Substitutions in a minibinder against a DUF3467 domain

An exposed β-strand poses a double chemical problem. Its backbone offers hydrogen bonds that almost any sequence could make, so a binder must also fit the side chains alongside, covering the nonpolar ones without stranding the polar ones. Here the strand belonged to a DUF3467 domain-containing protein from Eisenbacteria bacterium, and the partner was a 92-residue minibinder. All structures and effects on binding were computed, and none was measured.

Target sequence: MSLLGRDAGGEGTPQGPPPGAPGPAPHQVKVELGEKEAEGIYSNLVLLTHSPSEFLFDFARILPGVPKAKVYARIIMTPQNAKGLLGVLQKNLEAYEKKHGKVPAHGDFPPHRDIGFK

Starting binder: GEKKERLRIIDPDGNVIDLEPFREALEEAARNGDEEKLEEILEKIRKKYEKKLPDDKKFLIDIQLDYLKELLKENGGELLFYSISVVLFNQQ

Predicted complex (target, then binder):
Amino acid sequence: MSLLGRDAGGEGTPQGPPPGAPGPAPHQVKVELGEKEAEGIYSNLVLLTHSPSEFLFDFARILPGVPKAKVYARIIMTPQNAKGLLGVLQKNLEAYEKKHGKVPAHGDFPPHRDIGFK
Amino acid sequence: GEKKERLRIIDPDGNVIDLEPFREALEEAARNGDEEKLEEILEKIRKKYEKKLPDDKKFLIDIQLDYLKELLKENGGELLFYSISVVLFNQQ
């Protein structure tokens, strides 16, 4: 199993009819959504951390009466890609708010403060 | 801190909780496989913050601390990840 290509199985083969767009890649990228992936993963908690080389997003679920959060999906990306994700999310949120009104701000983060153990 | 990045937890309201004072002790305990000491340090952190946080947020800090423990164990007692944040999506 390849580290990079989640084995989306041979079903990831591009299928665009015309593959007339010559690009650096020799084939068109096809997006495939499996039945299980189409169900989605309910997540009500995200744990985010990073190292010099990676951002780590652990999407977790916590339920009433359960004393533990369980991680159901771990997404790893480079800092550059995490920055790209942030930018796209921001633009999408701006577009949403322009059409549908402002989203109430929950969990707005002030300039951070050191609560500190001092 | 001798490293560029300090060990931090960002609480659900976005406040920064600086854990750098505990970093060396946490790494040493994890490196030695001393689970009992590791839990002891984590409990010390929990007690220090217990009085500063509303009850409904204490469990999220506990989750973040337990996550820190799992990250330490995954990496052989070395902290490779910093600035642990949590986002609780609105369920209320």

In the starting model, the binder's third strand and its flanking loops paired with target N44 to H50, while its third helix lay against target L45, L47 and D58. A second patch touched I115 and F117 in the target's tail. A script chose substitutions in the binder, and each variant was compared with the template, the best design up to that point.

Variant 1. F22W enlarged a residue in the first helix that had no steady contact with the target. It rendered the binder neither more nor less potent in predicted binding. The pose shifted, but the tryptophan found no lasting partner either, and the template was kept.

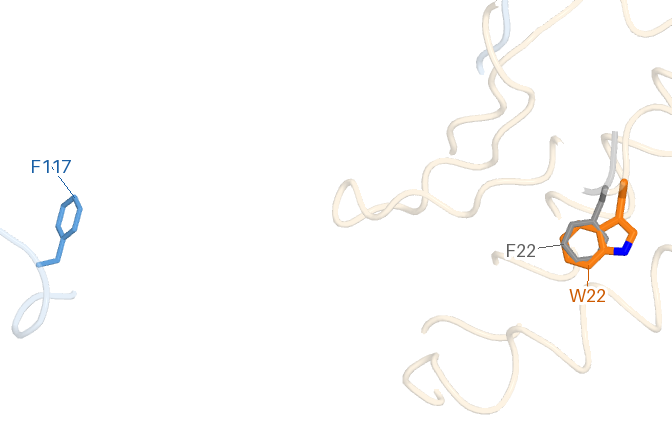
F22W near target F117, with the old side chain gray, the new one orange and target residues blue. Dashes in these pictures mark polar contacts in a single prediction; the discussion ignores those that don't recur across predictions.

Variant 2. F22M+F81M changed the same position along with a loop phenylalanine that rested on target T49, H50, S51 and L56. Once both were in the sequence, predicted affinity was about the same. In a shifted pose, M22 stayed clear of the target and M81 covered the same patch, suggesting that a flexible nonpolar chain could stand in for the ring. Neither was retained.

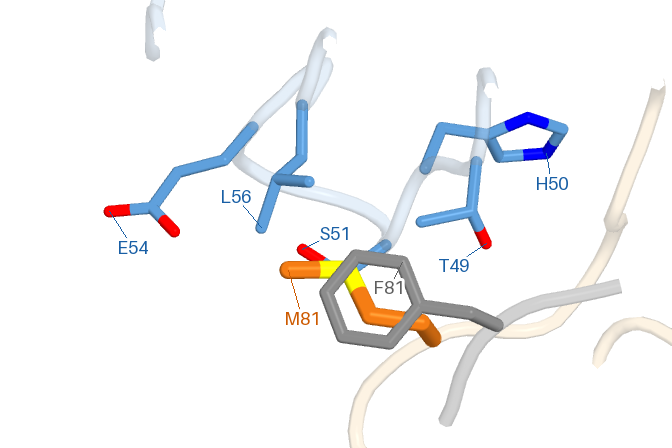
F81M with target T49, H50, S51, E54 and L56.

Variant 3. E5Q+L71I+S85V+L88Y altered a hydrogen-bond partner of target H50, a helix residue grazing target T49, L56 and R74, and strand residues that paired with target L48 and leaned on target L45, respectively. The predicted outcome for engagement of the target was a loss. The model could not place this variant reliably, so no contacts explained the result, and it was discarded.

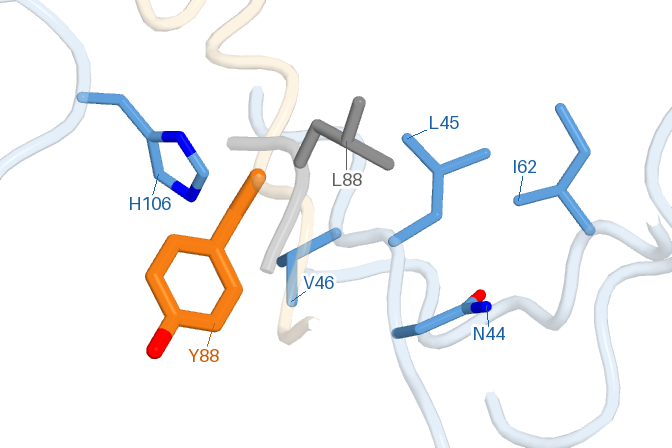
L88Y with target N44, L45, V46, I62 and H106.

Variant 4. Next examined was E5D+Y49D, which shortened the glutamate bonded to target H50 and replaced a tyrosine lying against target I115. Modelled binding was essentially unaffected. Neither aspartate held on to the target, which suggested that the original contacts contributed little. The template stood.

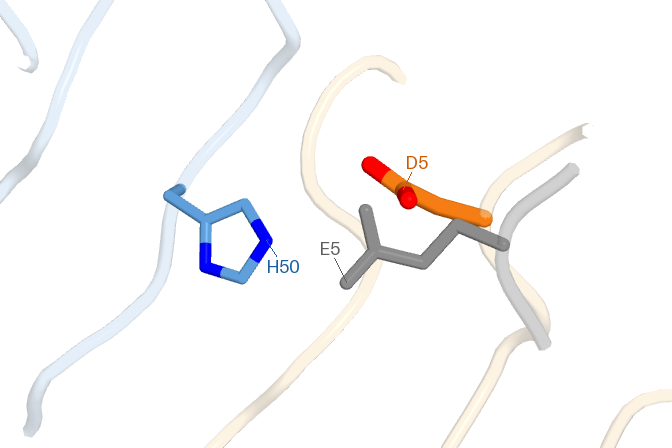
E5D with target H50.

Variant 5. E5L+L80F+S83T+Q91E changed three residues around target H50, of which L80 and S83 only brushed it, and a glutamine resting on target N44. Per the model, binding moved downward. The pose shifted: T83 lay against target H50 and made a backbone hydrogen bond to target T49, and binder N90 bonded to target Y42. However, L5 and F80 only skimmed the surface and E91 lost touch. The new contacts apparently did not offset the cost, and the set was dropped.

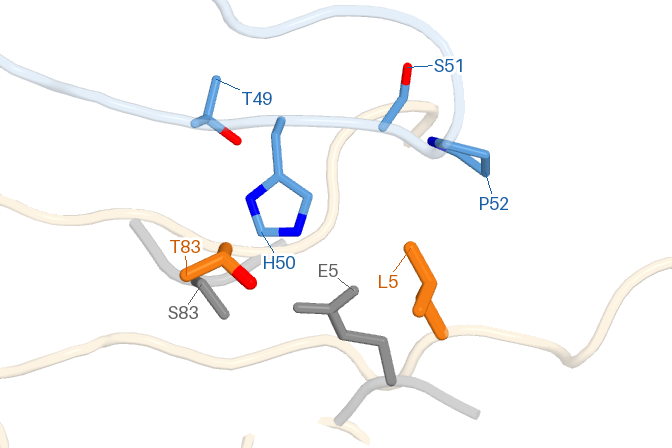
S83T and E5L with target T49, H50, S51 and P52.

Variant 6. L88T+F89Y replaced the leucine on target L45 and the phenylalanine that covered target S43, N44 and V46 while pairing with the N44 backbone. The pair left predicted potency about where it was. The binder repositioned, with T88 only grazing the strand and Y89 moving to target I62. One contact may have compensated for others, and the template stayed.

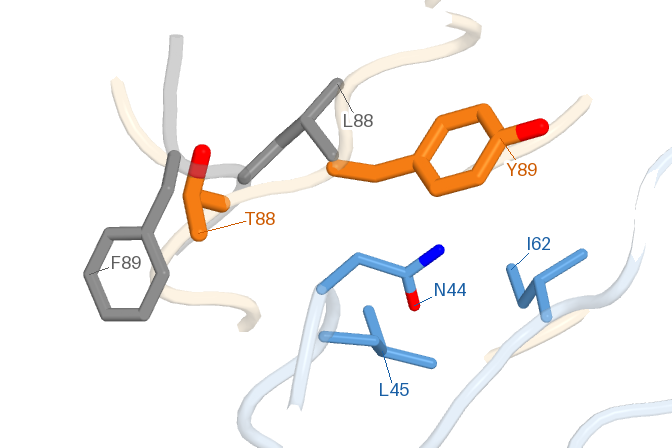
F89Y and L88T with target N44, L45 and I62, the old binder overlaid on the new pose.

Variant 7. S83D put a carboxylate on a loop residue that had lightly touched target L48, T49 and H50. With it in the sequence, predicted affinity was higher. The pose adjusted, and D83 settled against target H50 as binder E5 let go of it. Histidine can donate a hydrogen bond and sometimes carries a positive charge, so an acid held close by was plausibly a good match. This became the template.

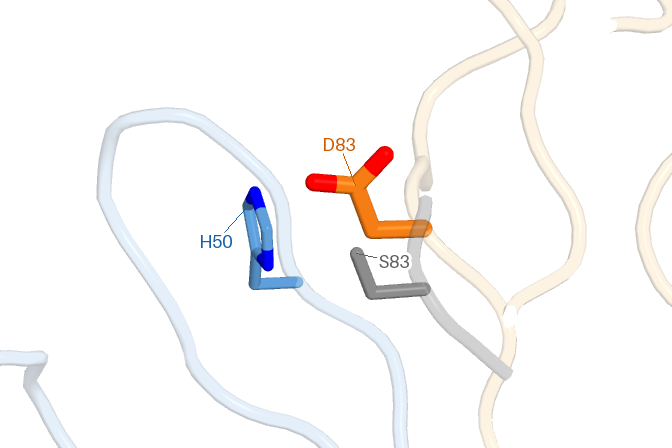
S83D with target H50.

Variant 8. D11R+L53I reversed a charge in the first strand and reshaped a loop residue, neither in steady contact with the target. The computed outcome was no real change. Both new side chains also stayed off the interface, which probably explained the indifference, and neither was kept.

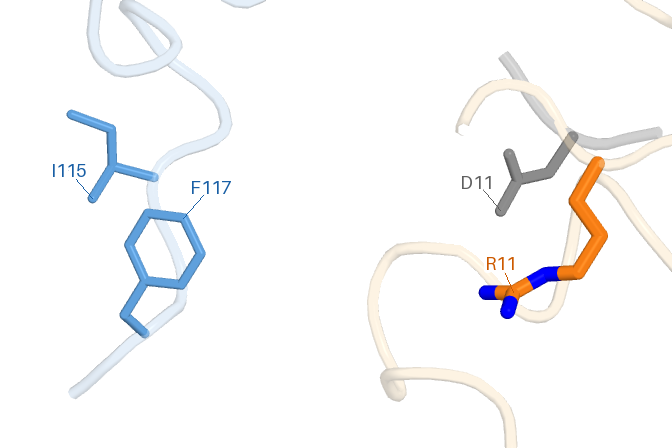
D11R near target I115 and F117.

Variant 9. L71F+I84R was then examined, at a helix position skirting target T49, L56 and R74 and a strand position skirting target L47, L48 and T49. Predicted binding was greatly diminished, and no trustworthy pose emerged. A larger ring or a charge may have disturbed the nonpolar packing where helix and strand met the target, but the two effects could not be separated. The pair was rejected.

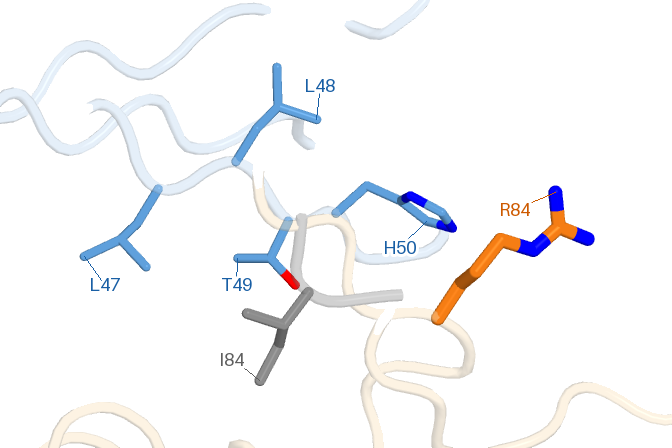
I84R with target L47, L48, T49 and H50, the variant overlaid on the template's pose.

Variant 10. Y67S+L80Q+F81Y+Y82Q changed the helix tyrosine that lay on target L47 and hydrogen-bonded to target D58, plus three loop residues along target T49 to S51. Per the model, binding moved sharply downward. The binder's placement was too uncertain to read. Serine could hardly have matched the reach of Y67, making that substitution a reasonable but unproven suspect. The template was unchanged.

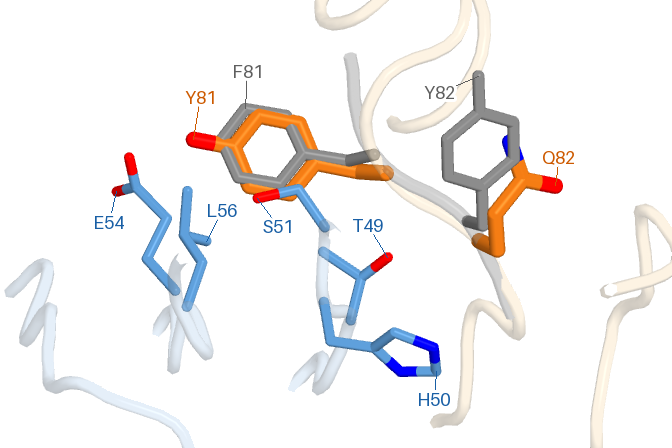
F81Y and Y82Q with target T49, H50, S51, E54 and L56.

Variant 11. Y82T+V86I replaced a loop residue that bonded through its backbone to target T49 and H50, and a strand valine resting on target L45 and L47. Together they rendered the binder more potent in the prediction. T82 kept the backbone bonds, I86 stayed on both leucines, and binder Y67 gained contact with target T49. Isoleucine may have filled the leucine patch better, and both β-branched residues suit an extended backbone, though neither could be credited alone. Both were carried forward.

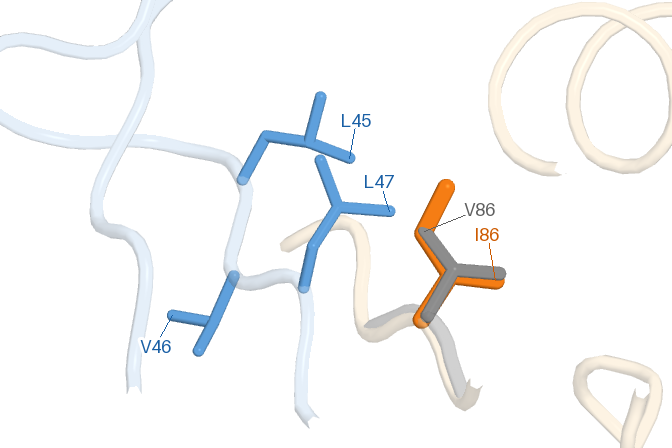
V86I with target L45, V46 and L47.

Variant 12. I86W+V87D enlarged that isoleucine on target L45 and L47 and placed an acid at the position paired with the backbone of target V46. Once these were in place, predicted affinity was far lower. W86 still touched both leucines, and D87 kept the pairing and bonded to target H106. But binder I63 lost the leucines and binder Y67 lost target T49. The bulky indole may have pushed the helix away, or the charge may have sat poorly beside the target valine. Neither was adopted.

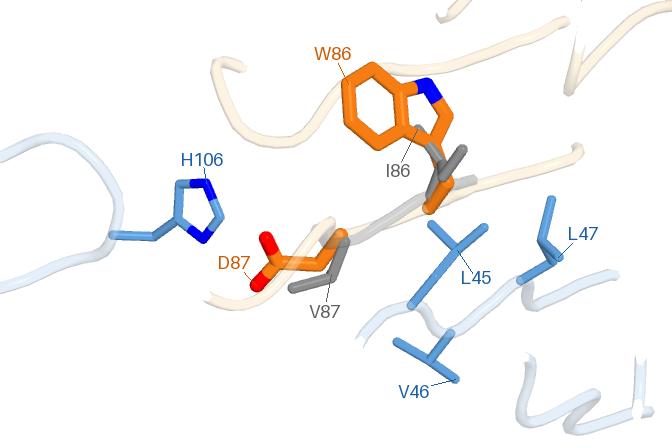
V87D and I86W with target L45, V46, L47 and H106.

Variant 13. L80K+F81Y+V87Y+L88D changed a leucine grazing target H50 to P52, the ring on target T49 to S51 and L56, the valine paired with target V46, and a leucine on target N44 and L45. The predicted outcome for engagement was an improvement. Y81 kept its patch and added a hydrogen bond to target E54, and Y87 reached target H106, while K80 and D88 made only glancing contact. Binder I63 traded target L47 for A69, and binder F89 gained target L45 and F59. The tyrosines offered the likeliest explanation, although neither was tested alone. All four entered the template, including F81Y, which had been part of unsuccessful variant 10.

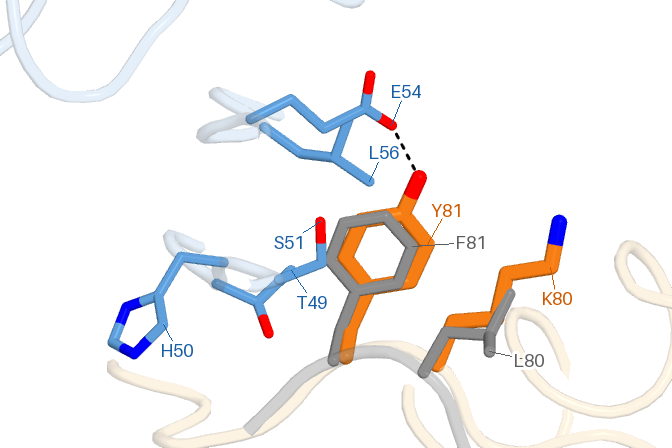
F81Y and L80K with target T49, H50, S51, E54 and L56.

Variant 14. Under examination next was Q64F+Y81Q+I84M+F89Y. Q64 and I84 lightly touched target L47, Y81 bonded to target E54, and F89 covered target S43 to V46 and F59. Modelled binding was severely diminished. F64 found no partner, M84 lay on target T49, and Q81 lost target S51, E54 and L56. Y89 bonded to target S43 but left target F59. Despite some new packing elsewhere, giving up coverage at both ends of the strand probably cost too much, and the variant was set aside.

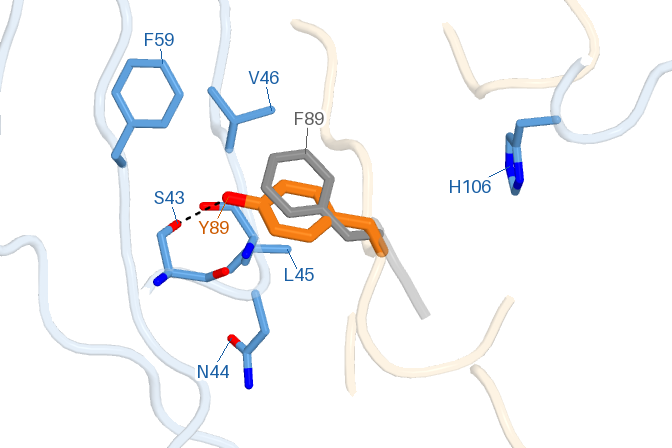
F89Y with target S43, N44, L45, V46, F59 and H106.

Variant 15. E74D+F89L shortened the glutamate in a salt bridge with target R74 and removed the ring that reached target F59. Per the model, binding moved downward. D74 no longer held the arginine, and L89 kept its strand contacts but missed target F59, although binder N90 now rested on target N44. Either side chain may simply have been too short. The template kept E74 and F89.

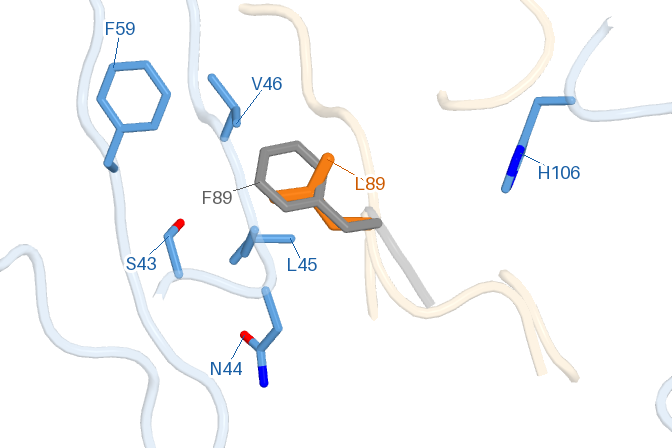
F89L with target S43, N44, L45, V46, F59 and H106.

Variant 16. E5L replaced the glutamate, which by now lay against target P52. It made the binder no more and no less potent in predicted binding. Leucine touched the same proline, so this contact seemed not to need a charge. E5 remained.

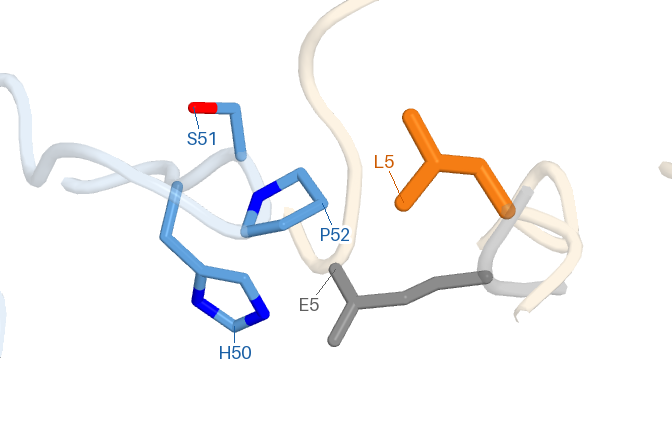
E5L with target H50, S51 and P52.

Variant 17. I41V+N90D trimmed a second-helix residue away from the interface and changed an asparagine brushing target Y42 and N44. With both present, expected affinity was about unchanged. V41 stayed out of contact, while D90 formed a hydrogen bond to target N44, perhaps worth little at an edge where water competes. Neither was kept.

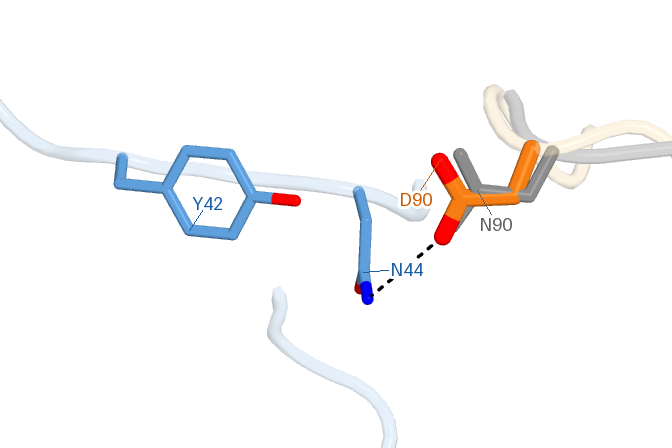
N90D with target Y42 and N44.

The best design was therefore variant 13, carrying L80K+F81Y+Y82T+S83D+V86I+V87Y+L88D. Its predicted binding was far better than that of the starting binder, and its interface was modelled with confidence.

Final binder: GEKKERLRIIDPDGNVIDLEPFREALEEAARNGDEEKLEEILEKIRKKYEKKLPDDKKFLIDIQLDYLKELLKENGGELKYTDISIYDFNQQ

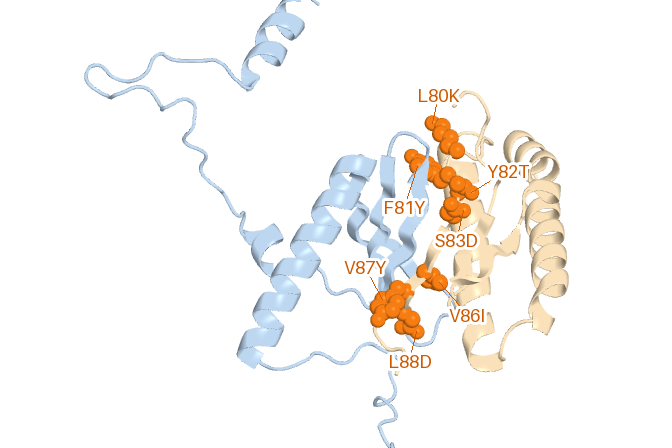
The final complex, with the target pale blue, the binder pale orange and side chains that differ from the start as orange spheres.

For this target, the predictions favored a binder that paired its backbone with target N44, V46, L48 and H50, through binder positions 89, 87, 85 and 82, and then covered the neighboring side chains. Target L45 and L47 suited a medium-sized branched residue at 86, supported by I63 and Y67 from the helix. Aromatic rings suited the ends: phenylalanine at 89 reaching target F59, tyrosine at 87 on target H106, and tyrosine at 81 over target T49 to S51 and L56.

Around that packing, the favored polar partners were binder D83 for target H50, the Y81 hydroxyl for target E54, the Y67 hydroxyl for target D58, and binder E74 for target R74. Only S83D improved the prediction as a lone substitution; the other preferences were inferred from combinations. With the same caution, the predictions argued against tryptophan at 86 with an acid at 87, arginine at 84 with a ring at 71, and shorter side chains that abandoned their partners at 67, 74, 81 or 89. Substitutions away from the interface changed little, and an added hydrogen bond did not by itself ensure better predicted binding.